A binder for this site has to cover a greasy patch walled in by charge. The target offers aromatic and aliphatic side chains for a nonpolar face to bury, but lysines, glutamates and polar groups sit among them, so a binder that is merely oily leaves charges unanswered, and one that is merely polar wastes the grease. The target is a phage gp6-like head-tail connector protein from Marinitoga, of a family that helps join a phage's head to its tail. Every structure and every verdict below is a model's prediction; nothing here was measured at the bench.

The target sequence: MVTIDNIKKIMPDEILDQLASDDVNTTDEVLQELIDNATNFINAIFLDFDENFKDEMIRNYVKKELYLNAGKIEEAQMIQESFNVAISQREKQKTSSAGKISYSSASQVFTNDELEKW

The starting binder, a 78-residue minibinder: SSSSAANPDGRPLTPAERAEARRQRRELRRELLRQIRELEARLAYLEALNAANGGDPDIERQIRQVEIQIVQLNFFAH

Predicted starting complex, target first:
Amino acid sequence: MVTIDNIKKIMPDEILDQLASDDVNTTDEVLQELIDNATNFINAIFLDFDENFKDEMIRNYVKKELYLNAGKIEEAQMIQESFNVAISQREKQKTSSAGKISYSSASQVFTNDELEKW
Amino acid sequence: SSSSAANPDGRPLTPAERAEARRQRRELRRELLRQIRELEARLAYLEALNAANGGDPDIERQIRQVEIQIVQLNFFAH
């Protein structure tokens, strides 16, 4: 399980305050929402994976979101590359793997609001 | 317009900077959705081809590669 304290162990408070800046919410409130969203996404995608792997992916998702929300695209792309490598490596090691990656659940997470808005 | 270094001073984003980041993210998401839809069409084609050939290891490998790409793009888009 990933908590706010887990994120604070891998990112300094000053960086978190900087990246999670919001007109309405505190840093902790932003982090908790990102953790909740990341947890839902990762659990929907990685079925029956070990918790340590999922927790790492959740932390990476939260960091990617923090960078994207702050317009730091290059930093988010570096995290994307780590995710890409991790998935590719787990697919190569699937001989005795219990876990399954669900591509259809990933596709269904998109909202249609961007497609409907003008 | 592109930003050379978002928030180089390490200060919190202004409302204008945050709005620009949201616009950039929305455009990025739209492009990724387009790519995902293209991959889903390719996946449907490969699945039909595989079925027509009664299961082919090379086609099955391509299917897995496309499935992985869809997950990877969704991670970034979401």

The site is mostly helical. Phe41, Tyr61, Leu68, Phe83, Ile87, Tyr103 and Phe110 of the target supply much of the grease; Lys64, Glu65 and Glu91 supply charge. The binder brings an N-terminal loop and two helices. Near the end of its second helix, Phe75 sits among the target's Phe41, Tyr61, Lys64 and Phe83, while on the first helix Arg25 forms a salt bridge with Glu65.

The first variant puts glutamine in place of Arg18, on the first helix, and serine in place of Asn74, on the second. With both, the complex is predicted to form less readily, so the running best remains the starting design. Arg18 hydrogen-bonds to the target's Ser21 through both its backbone and its side chain; Gln18 keeps only the backbone bond. Ser74 still meets Phe41 and Ala106 but loses Ser107. The likely reason is that both new side chains are shorter and reach less, though the two effects can't be separated.

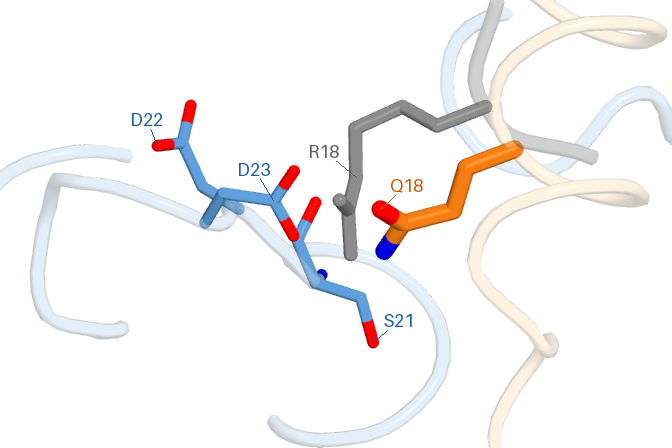
Glutamine in place of Arg18 (old side chain gray, new one orange), near the target's Ser21, Asp22 and Asp23 in blue. Throughout, dashed lines are the polar contacts of just the one model drawn; the text goes by what most predictions agree on, which may be fewer bonds.

Next come phenylalanine in place of Glu67, glutamine in place of Phe75 and isoleucine in place of Ala77, all on the second helix. When they are introduced, the complex is predicted to be much weaker, and the running best stands. The model settles on no dependable arrangement, so there are no new contacts to compare. Before, Glu67 lies against the target's Tyr103, Phe75 fills its aromatic surroundings and Ala77 has no steady contact. Putting a polar amide where Phe75 was probably hurts, but three substitutions share the blame.

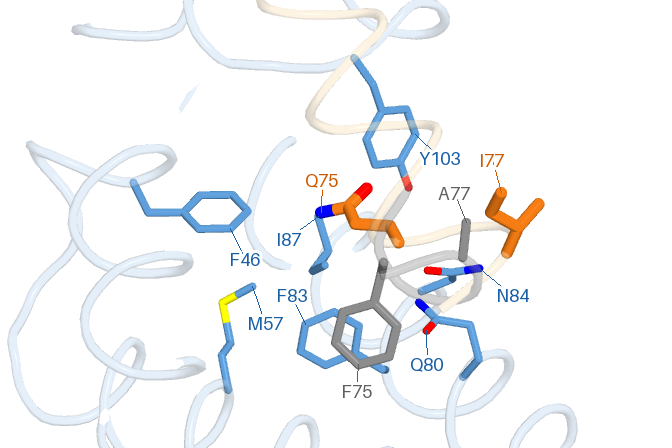
Glutamine in place of Phe75 and isoleucine in place of Ala77, with the target's Gln80, Phe83, Ile87 and Tyr103.

On the first helix, methionine replaces Arg25 and tyrosine replaces Arg26. Predicted annotation for the pair: affinity-reducing. The running best is unchanged. Arg25 gives up its salt bridge with the target's Glu65 and its hydrogen bond to Asn69; Met25 rests on Leu68 and Ile73 instead. Residue 26 has no steady contact either way. The pose shifts, Arg29 takes over the bridge to Glu65, and Leu13 and Ala21 both lose Ala70. Methionine's lack of charge probably matters, since it cannot answer Glu65 itself.

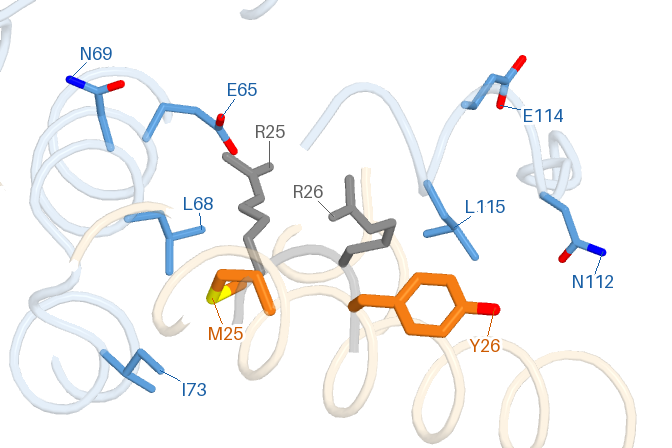
Methionine in place of Arg25 and tyrosine in place of Arg26, with the target's Glu65, Leu68, Asn69 and Ile73.

Aspartate in place of Glu67 is paired with leucine in place of His78, the last residue of the chain. For this pair, the model expects binding to fall, and neither substitution is kept. Yet the contacts hardly move: Asp67 still touches the target's Tyr103, and Leu78 keeps Phe41, Phe110 and the backbone hydrogen bond to Tyr61. Ile68 even gains Tyr103. Nothing in these contacts explains the drop.

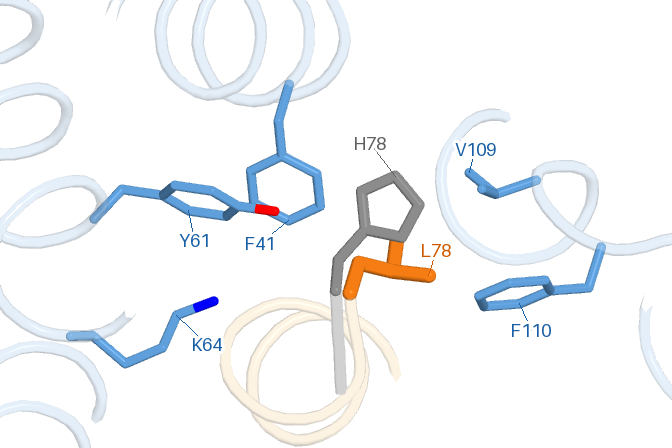
Leucine in place of His78, beside the target's Phe41, Tyr61, Lys64 and Phe110.

Now arginine stands in place of Ile68, and serine in place of Phe75. Together they are a predicted loss for binding, and the running best holds its place. Ile68 sits against the target's Ile87 and Glu91; Arg68 trades that for a salt bridge with Glu91 and contact with Tyr103. Ser75 keeps Phe41, Phe83 and the backbone bond to Lys64 and adds a hydrogen bond to Gln80, but loses Asn60, Tyr61 and its packing on Lys64. A plausible reading is that the new polar contacts don't repay the buried grease given up.

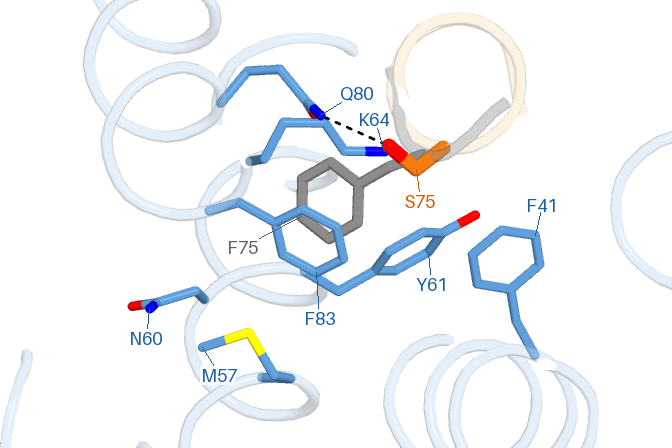
Serine in place of Phe75, among the target's Phe41, Tyr61, Lys64, Gln80 and Phe83.

A single substitution follows: tryptophan in place of Arg64, on the second helix. If the binder takes it on, its complex is predicted to form less readily, and Arg64 stays. Arg64 sits near the target's Lys94, a like charge. Trp64 leaves that behind and gains packing and a hydrogen bond at Glu91, which looks like an improvement; the only loss is Arg18's hydrogen bond to the backbone of Ser21. The contacts don't account for the result.

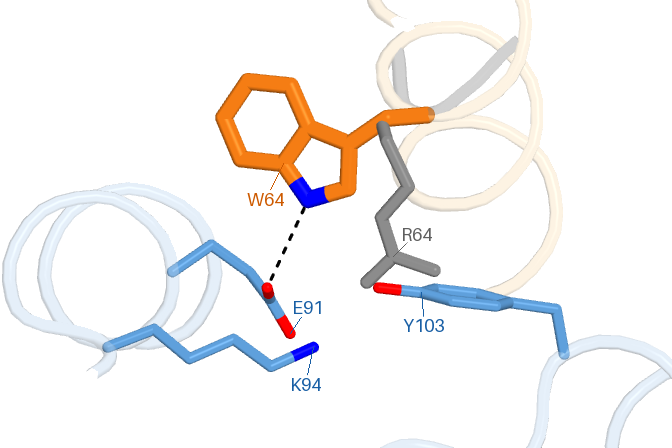
Tryptophan in place of Arg64, near the target's Glu91, Lys94 and Tyr103.

Three substitutions come together here: alanine in place of Arg26, tyrosine in place of Asn74 and isoleucine in place of His78. With them, the complex is predicted to be no different in strength, and the running best is retained. Residue 26 still makes no steady contact. Tyr74 keeps the target's Phe41, Ala106 and Ser107 and adds Tyr103 and Phe110. Ile78 keeps Phe110 but loses Phe41 and the backbone bond to Tyr61. Perhaps the larger aromatic ring at 74 offsets what slips away at 78 and elsewhere.

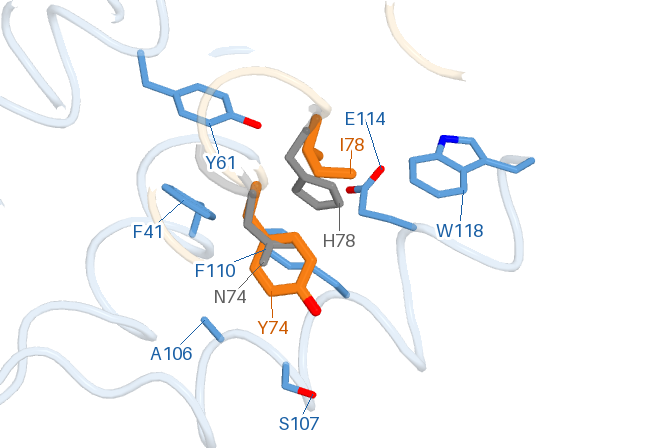
Tyrosine in place of Asn74 and isoleucine in place of His78, with the target's Phe41, Tyr61, Ala106 and Phe110.

Glutamine goes in place of Arg11 in the loop, phenylalanine in place of Arg37 and leucine in place of Phe75. Predicted annotation for the trio: strongly affinity-reducing. The running best stays put. Again no trustworthy arrangement emerges. Beforehand, Arg11 only grazes the target's Gln18 and Arg37 has no steady contact, which makes Phe75 the natural suspect: leucine is greasy but has no aromatic ring. That remains an inference, because Phe37 also adds an exposed greasy side chain.

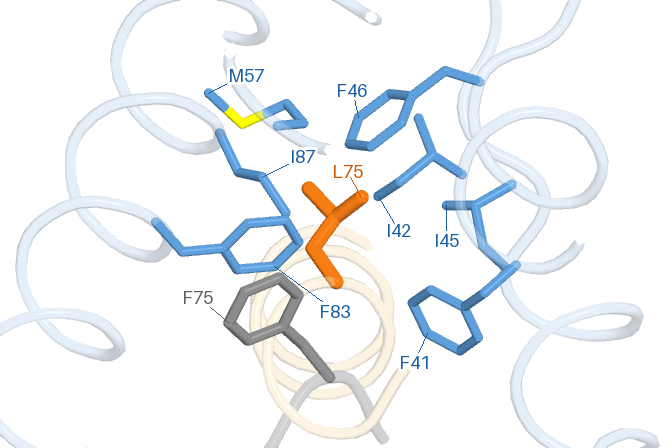
Leucine in place of Phe75, laid onto the earlier design's pose, with the target's Phe41, Ile45, Phe83 and Ile87.

Glutamine in place of Arg11 returns, this time with lysine in place of Arg37. For these two, the model expects binding to hold, and the running best carries on as before. Gln11 grazes the target's Gln18 just as arginine did, and Lys37 touches nothing steadily. Arg18 loses its hydrogen bond to the backbone of Ser21, with no visible penalty. Side chains with so little contact probably have little to lose.

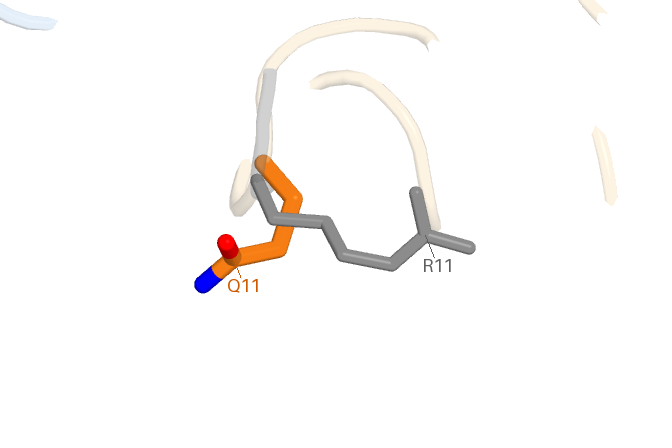
Glutamine in place of Arg11, with no target residue close enough to be drawn.

Methionine in place of Phe76, near the end of the second helix, is tried alone. It is a predicted gain for binding, and it becomes the new running best. Phe76 lies on the target's Lys64, Leu68, Ala76, Gln77 and Gln80, with a backbone hydrogen bond to Gln80. Met76 keeps all but Gln77 and drops that bond, while Asn7 in the loop gains packing on Gln18. Methionine's flexible, still nonpolar chain may suit this mixed surface better than a rigid ring.

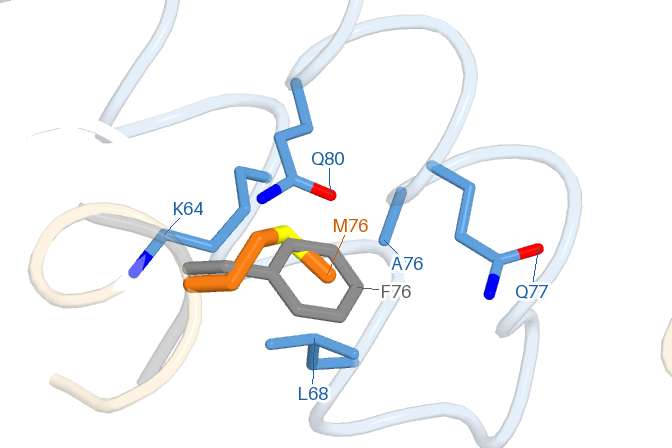
Methionine in place of Phe76, over the target's Lys64, Leu68, Ala76, Gln77 and Gln80.

Against that design, histidine is placed alone at Arg25. If the binder undergoes this change, its complex is predicted to form less readily, and Arg25 is kept. His25 still reaches the target's Leu68 and Asn69, but the salt bridge with Glu65 is gone. So is the closeness to Lys64, a like charge. Histidine is shorter and mostly uncharged at neutral pH, which probably makes it a poor partner for Glu65.

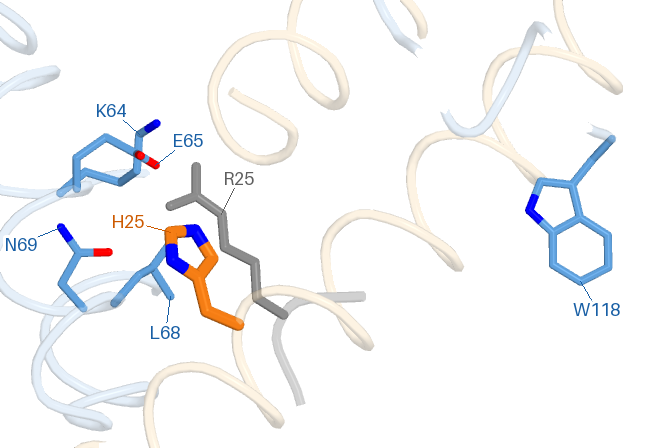
Histidine in place of Arg25, near the target's Lys64, Glu65, Leu68 and Asn69.

Glutamine in place of Leu43, on the first helix, comes with phenylalanine in place of Met76. When both are introduced, the complex is predicted to be weaker, and Leu43 and Met76 remain. Gln43 loses the target's Tyr103 and finds no steady contact. Phe76 regains Gln77 and the backbone bond to Gln80. This second change simply reverses the methionine substitution, already predicted to help on its own, so it likely accounts for some of the drop; glutamine's share is unknown.

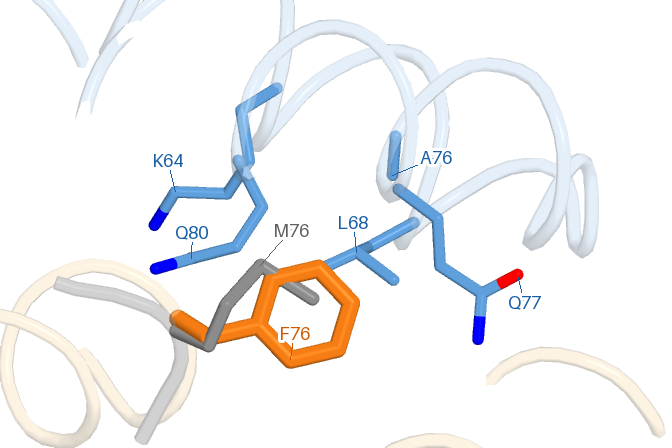
Phenylalanine in place of Met76, over the target's Lys64, Leu68, Ala76, Gln77 and Gln80.

In the N-terminal loop, glycine replaces Ala6 and proline replaces Asn7; on the first helix, alanine replaces Arg37. Predicted annotation for the three: affinity-enhancing. All are carried forward. Asn7 gives up its packing and backbone hydrogen bond at the target's Gln18, and residues 6 and 7 now only brush Lys72 and Glu75. Their neighbor Pro8, however, settles onto Ile15, Leu19 and Tyr67. Residue 37 touches nothing before or after. The new nonpolar contact at Pro8 is the likeliest benefit, though no single substitution can claim it.

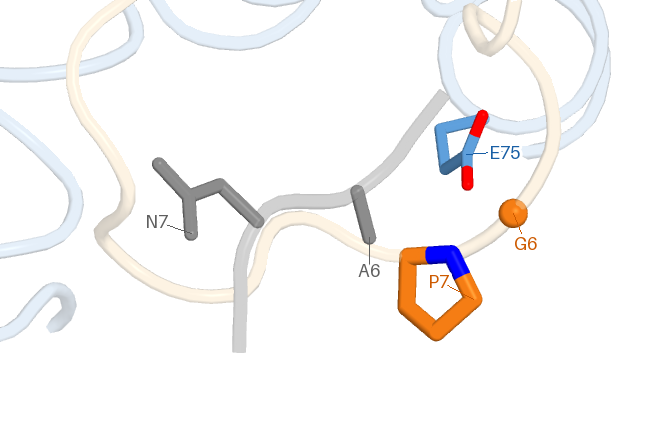
Glycine in place of Ala6 and proline in place of Asn7, with the old binder laid onto the new pose, near the target's Glu75.

Arginine in place of Ala41, on the first helix, joins isoleucine in place of Val71, on the second. For the pair, the model expects binding to rise, and both enter the running best. Residue 41 has no steady contact in either form. Val71 touches the target's Ile45, Phe83, Ile101 and Tyr103; Ile71 gives up Ile101 but gains Ile87 and Phe110. Isoleucine's extra carbon plausibly fills this greasy pocket better, although arginine's contribution isn't isolated.

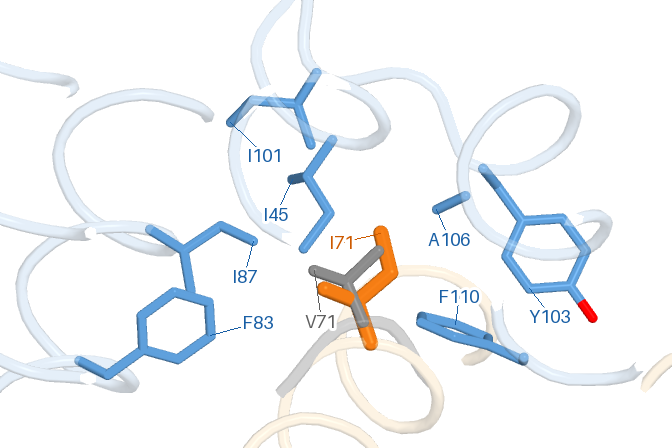
Isoleucine in place of Val71, among the target's Ile45, Phe83, Ile87, Tyr103 and Phe110.

Tyrosine in place of Arg18, asparagine in place of Ile71 and tyrosine in place of Phe75 arrive together. The trio is a predicted heavy loss for binding, and none is kept. Tyr18 loses the bond to the target's Ser21 and the salt bridge with Asp23. Asn71 keeps only Tyr103 of five greasy neighbors. Tyr75 holds most of its contacts and adds a hydrogen bond to the backbone of Tyr61. The pose shifts, and Pro8 loses Leu19 and Tyr67. Polar asparagine in a greasy pocket is a probable culprit, but not a proven one.

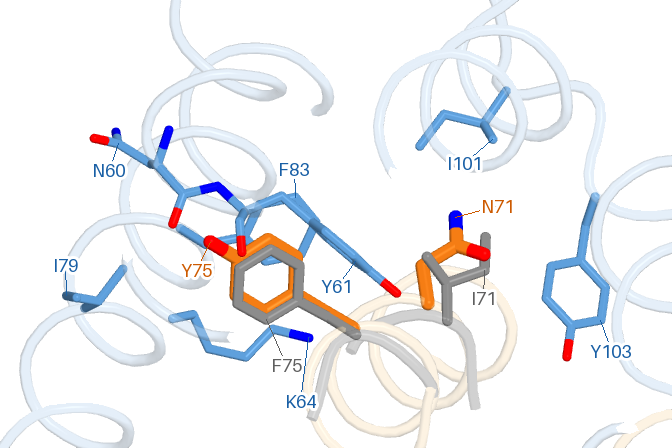
Asparagine in place of Ile71 and tyrosine in place of Phe75, with the target's Tyr61, Lys64, Phe83 and Tyr103.

Arginine in place of Ala21, valine in place of Ile70 and leucine in place of Phe75 are next. If the binder undergoes all three, its complex is predicted to form far less readily, and the running best is untouched. The model finds no reliable pose. Beforehand, Ala21 rests on the target's Ala70, Ile70 on Tyr103 and Phe110, and Phe75 in its aromatic surroundings. A bulky charge against Ala70 and a lost ring at 75 could each hurt; the variant can't say which dominates.

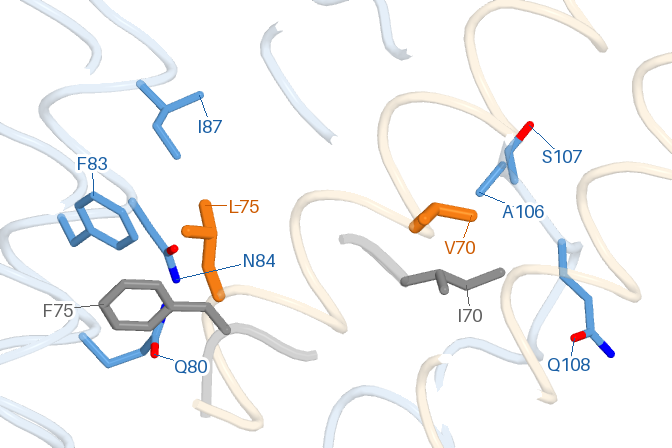
Valine in place of Ile70 and leucine in place of Phe75, with the target's Gln80, Phe83, Ile87 and Ala106.

Methionine in place of Arg29, on the first helix, is combined with aspartate in place of Glu67. With both, the complex is predicted to be much weaker, and the running best keeps Arg29 and Glu67. Arg29 only skims the target's Glu114 and Trp118, and Met29 loses even that. Asp67 still meets Tyr103, but Leu43 and Ile70 no longer do. Losing a positive charge near Glu114 may contribute, yet the contacts seem too modest to explain so large a drop.

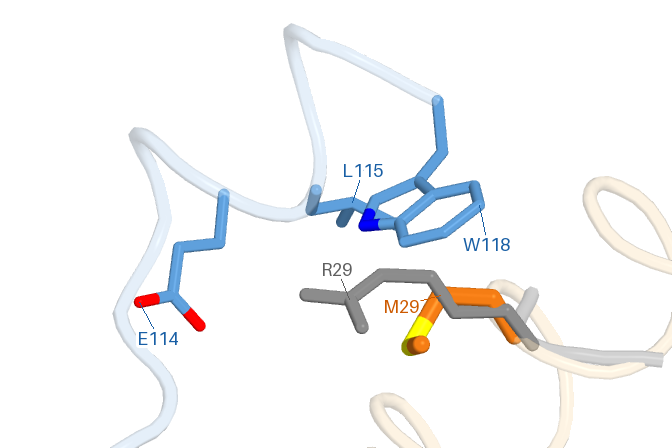
Methionine in place of Arg29, near the target's Glu114, Leu115 and Trp118.

The overall best is therefore the design carrying Gly6, Pro7, Ala37, Arg41, Ile71 and Met76, predicted to bind far better than the start: SSSSAGPPDGRPLTPAERAEARRQRRELRRELLRQIAELERRLAYLEALNAANGGDPDIERQIRQVEIQIIQLNFMAH

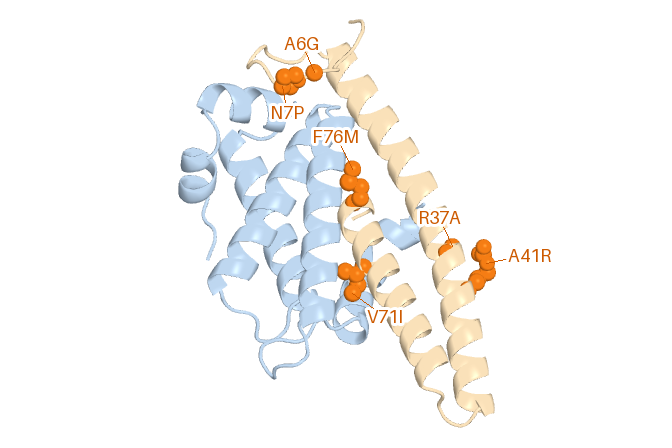
The whole complex, target pale blue and binder pale orange, with the side chains that differ from the start as orange spheres.

What do the predictions favor against this target? Above all, a nonpolar second helix. Phe75 is its center: glutamine, serine, leucine and tyrosine there all appear in losing combinations, though never alone. Position 71 favors a branched aliphatic, with isoleucine apparently ahead of valine, and position 76 favors methionine over phenylalanine, the clearest lesson because it was tested alone. Leu43, Ile68 and Ile70 add grease around Tyr103, Ile87 and Phe110, and polar replacements at 43 and 68 occur only in losing pairs.

Around that core, positive charge belongs where the target is acidic. Arg25 faces Glu65, and histidine alone is enough to cost predicted binding. Arg18 reaches Ser21 and Asp23, and Arg64 pairs with Glu91 in the final model; tryptophan at 64 is disfavored, for reasons the contacts leave open. Glu67 is best left alone, since every variant that changes it does worse, always in company. In the loop, Pro8 should rest on Ile15, Leu19 and Tyr67, with glycine and proline just before it. Positions 11 and 37 tolerate some polar swaps, so they are safer places to adjust other properties. The things to avoid are polar groups in the greasy pocket, the loss of arginines that face acids, and bulk or charge against Ala70, this last on the evidence of one mixed variant.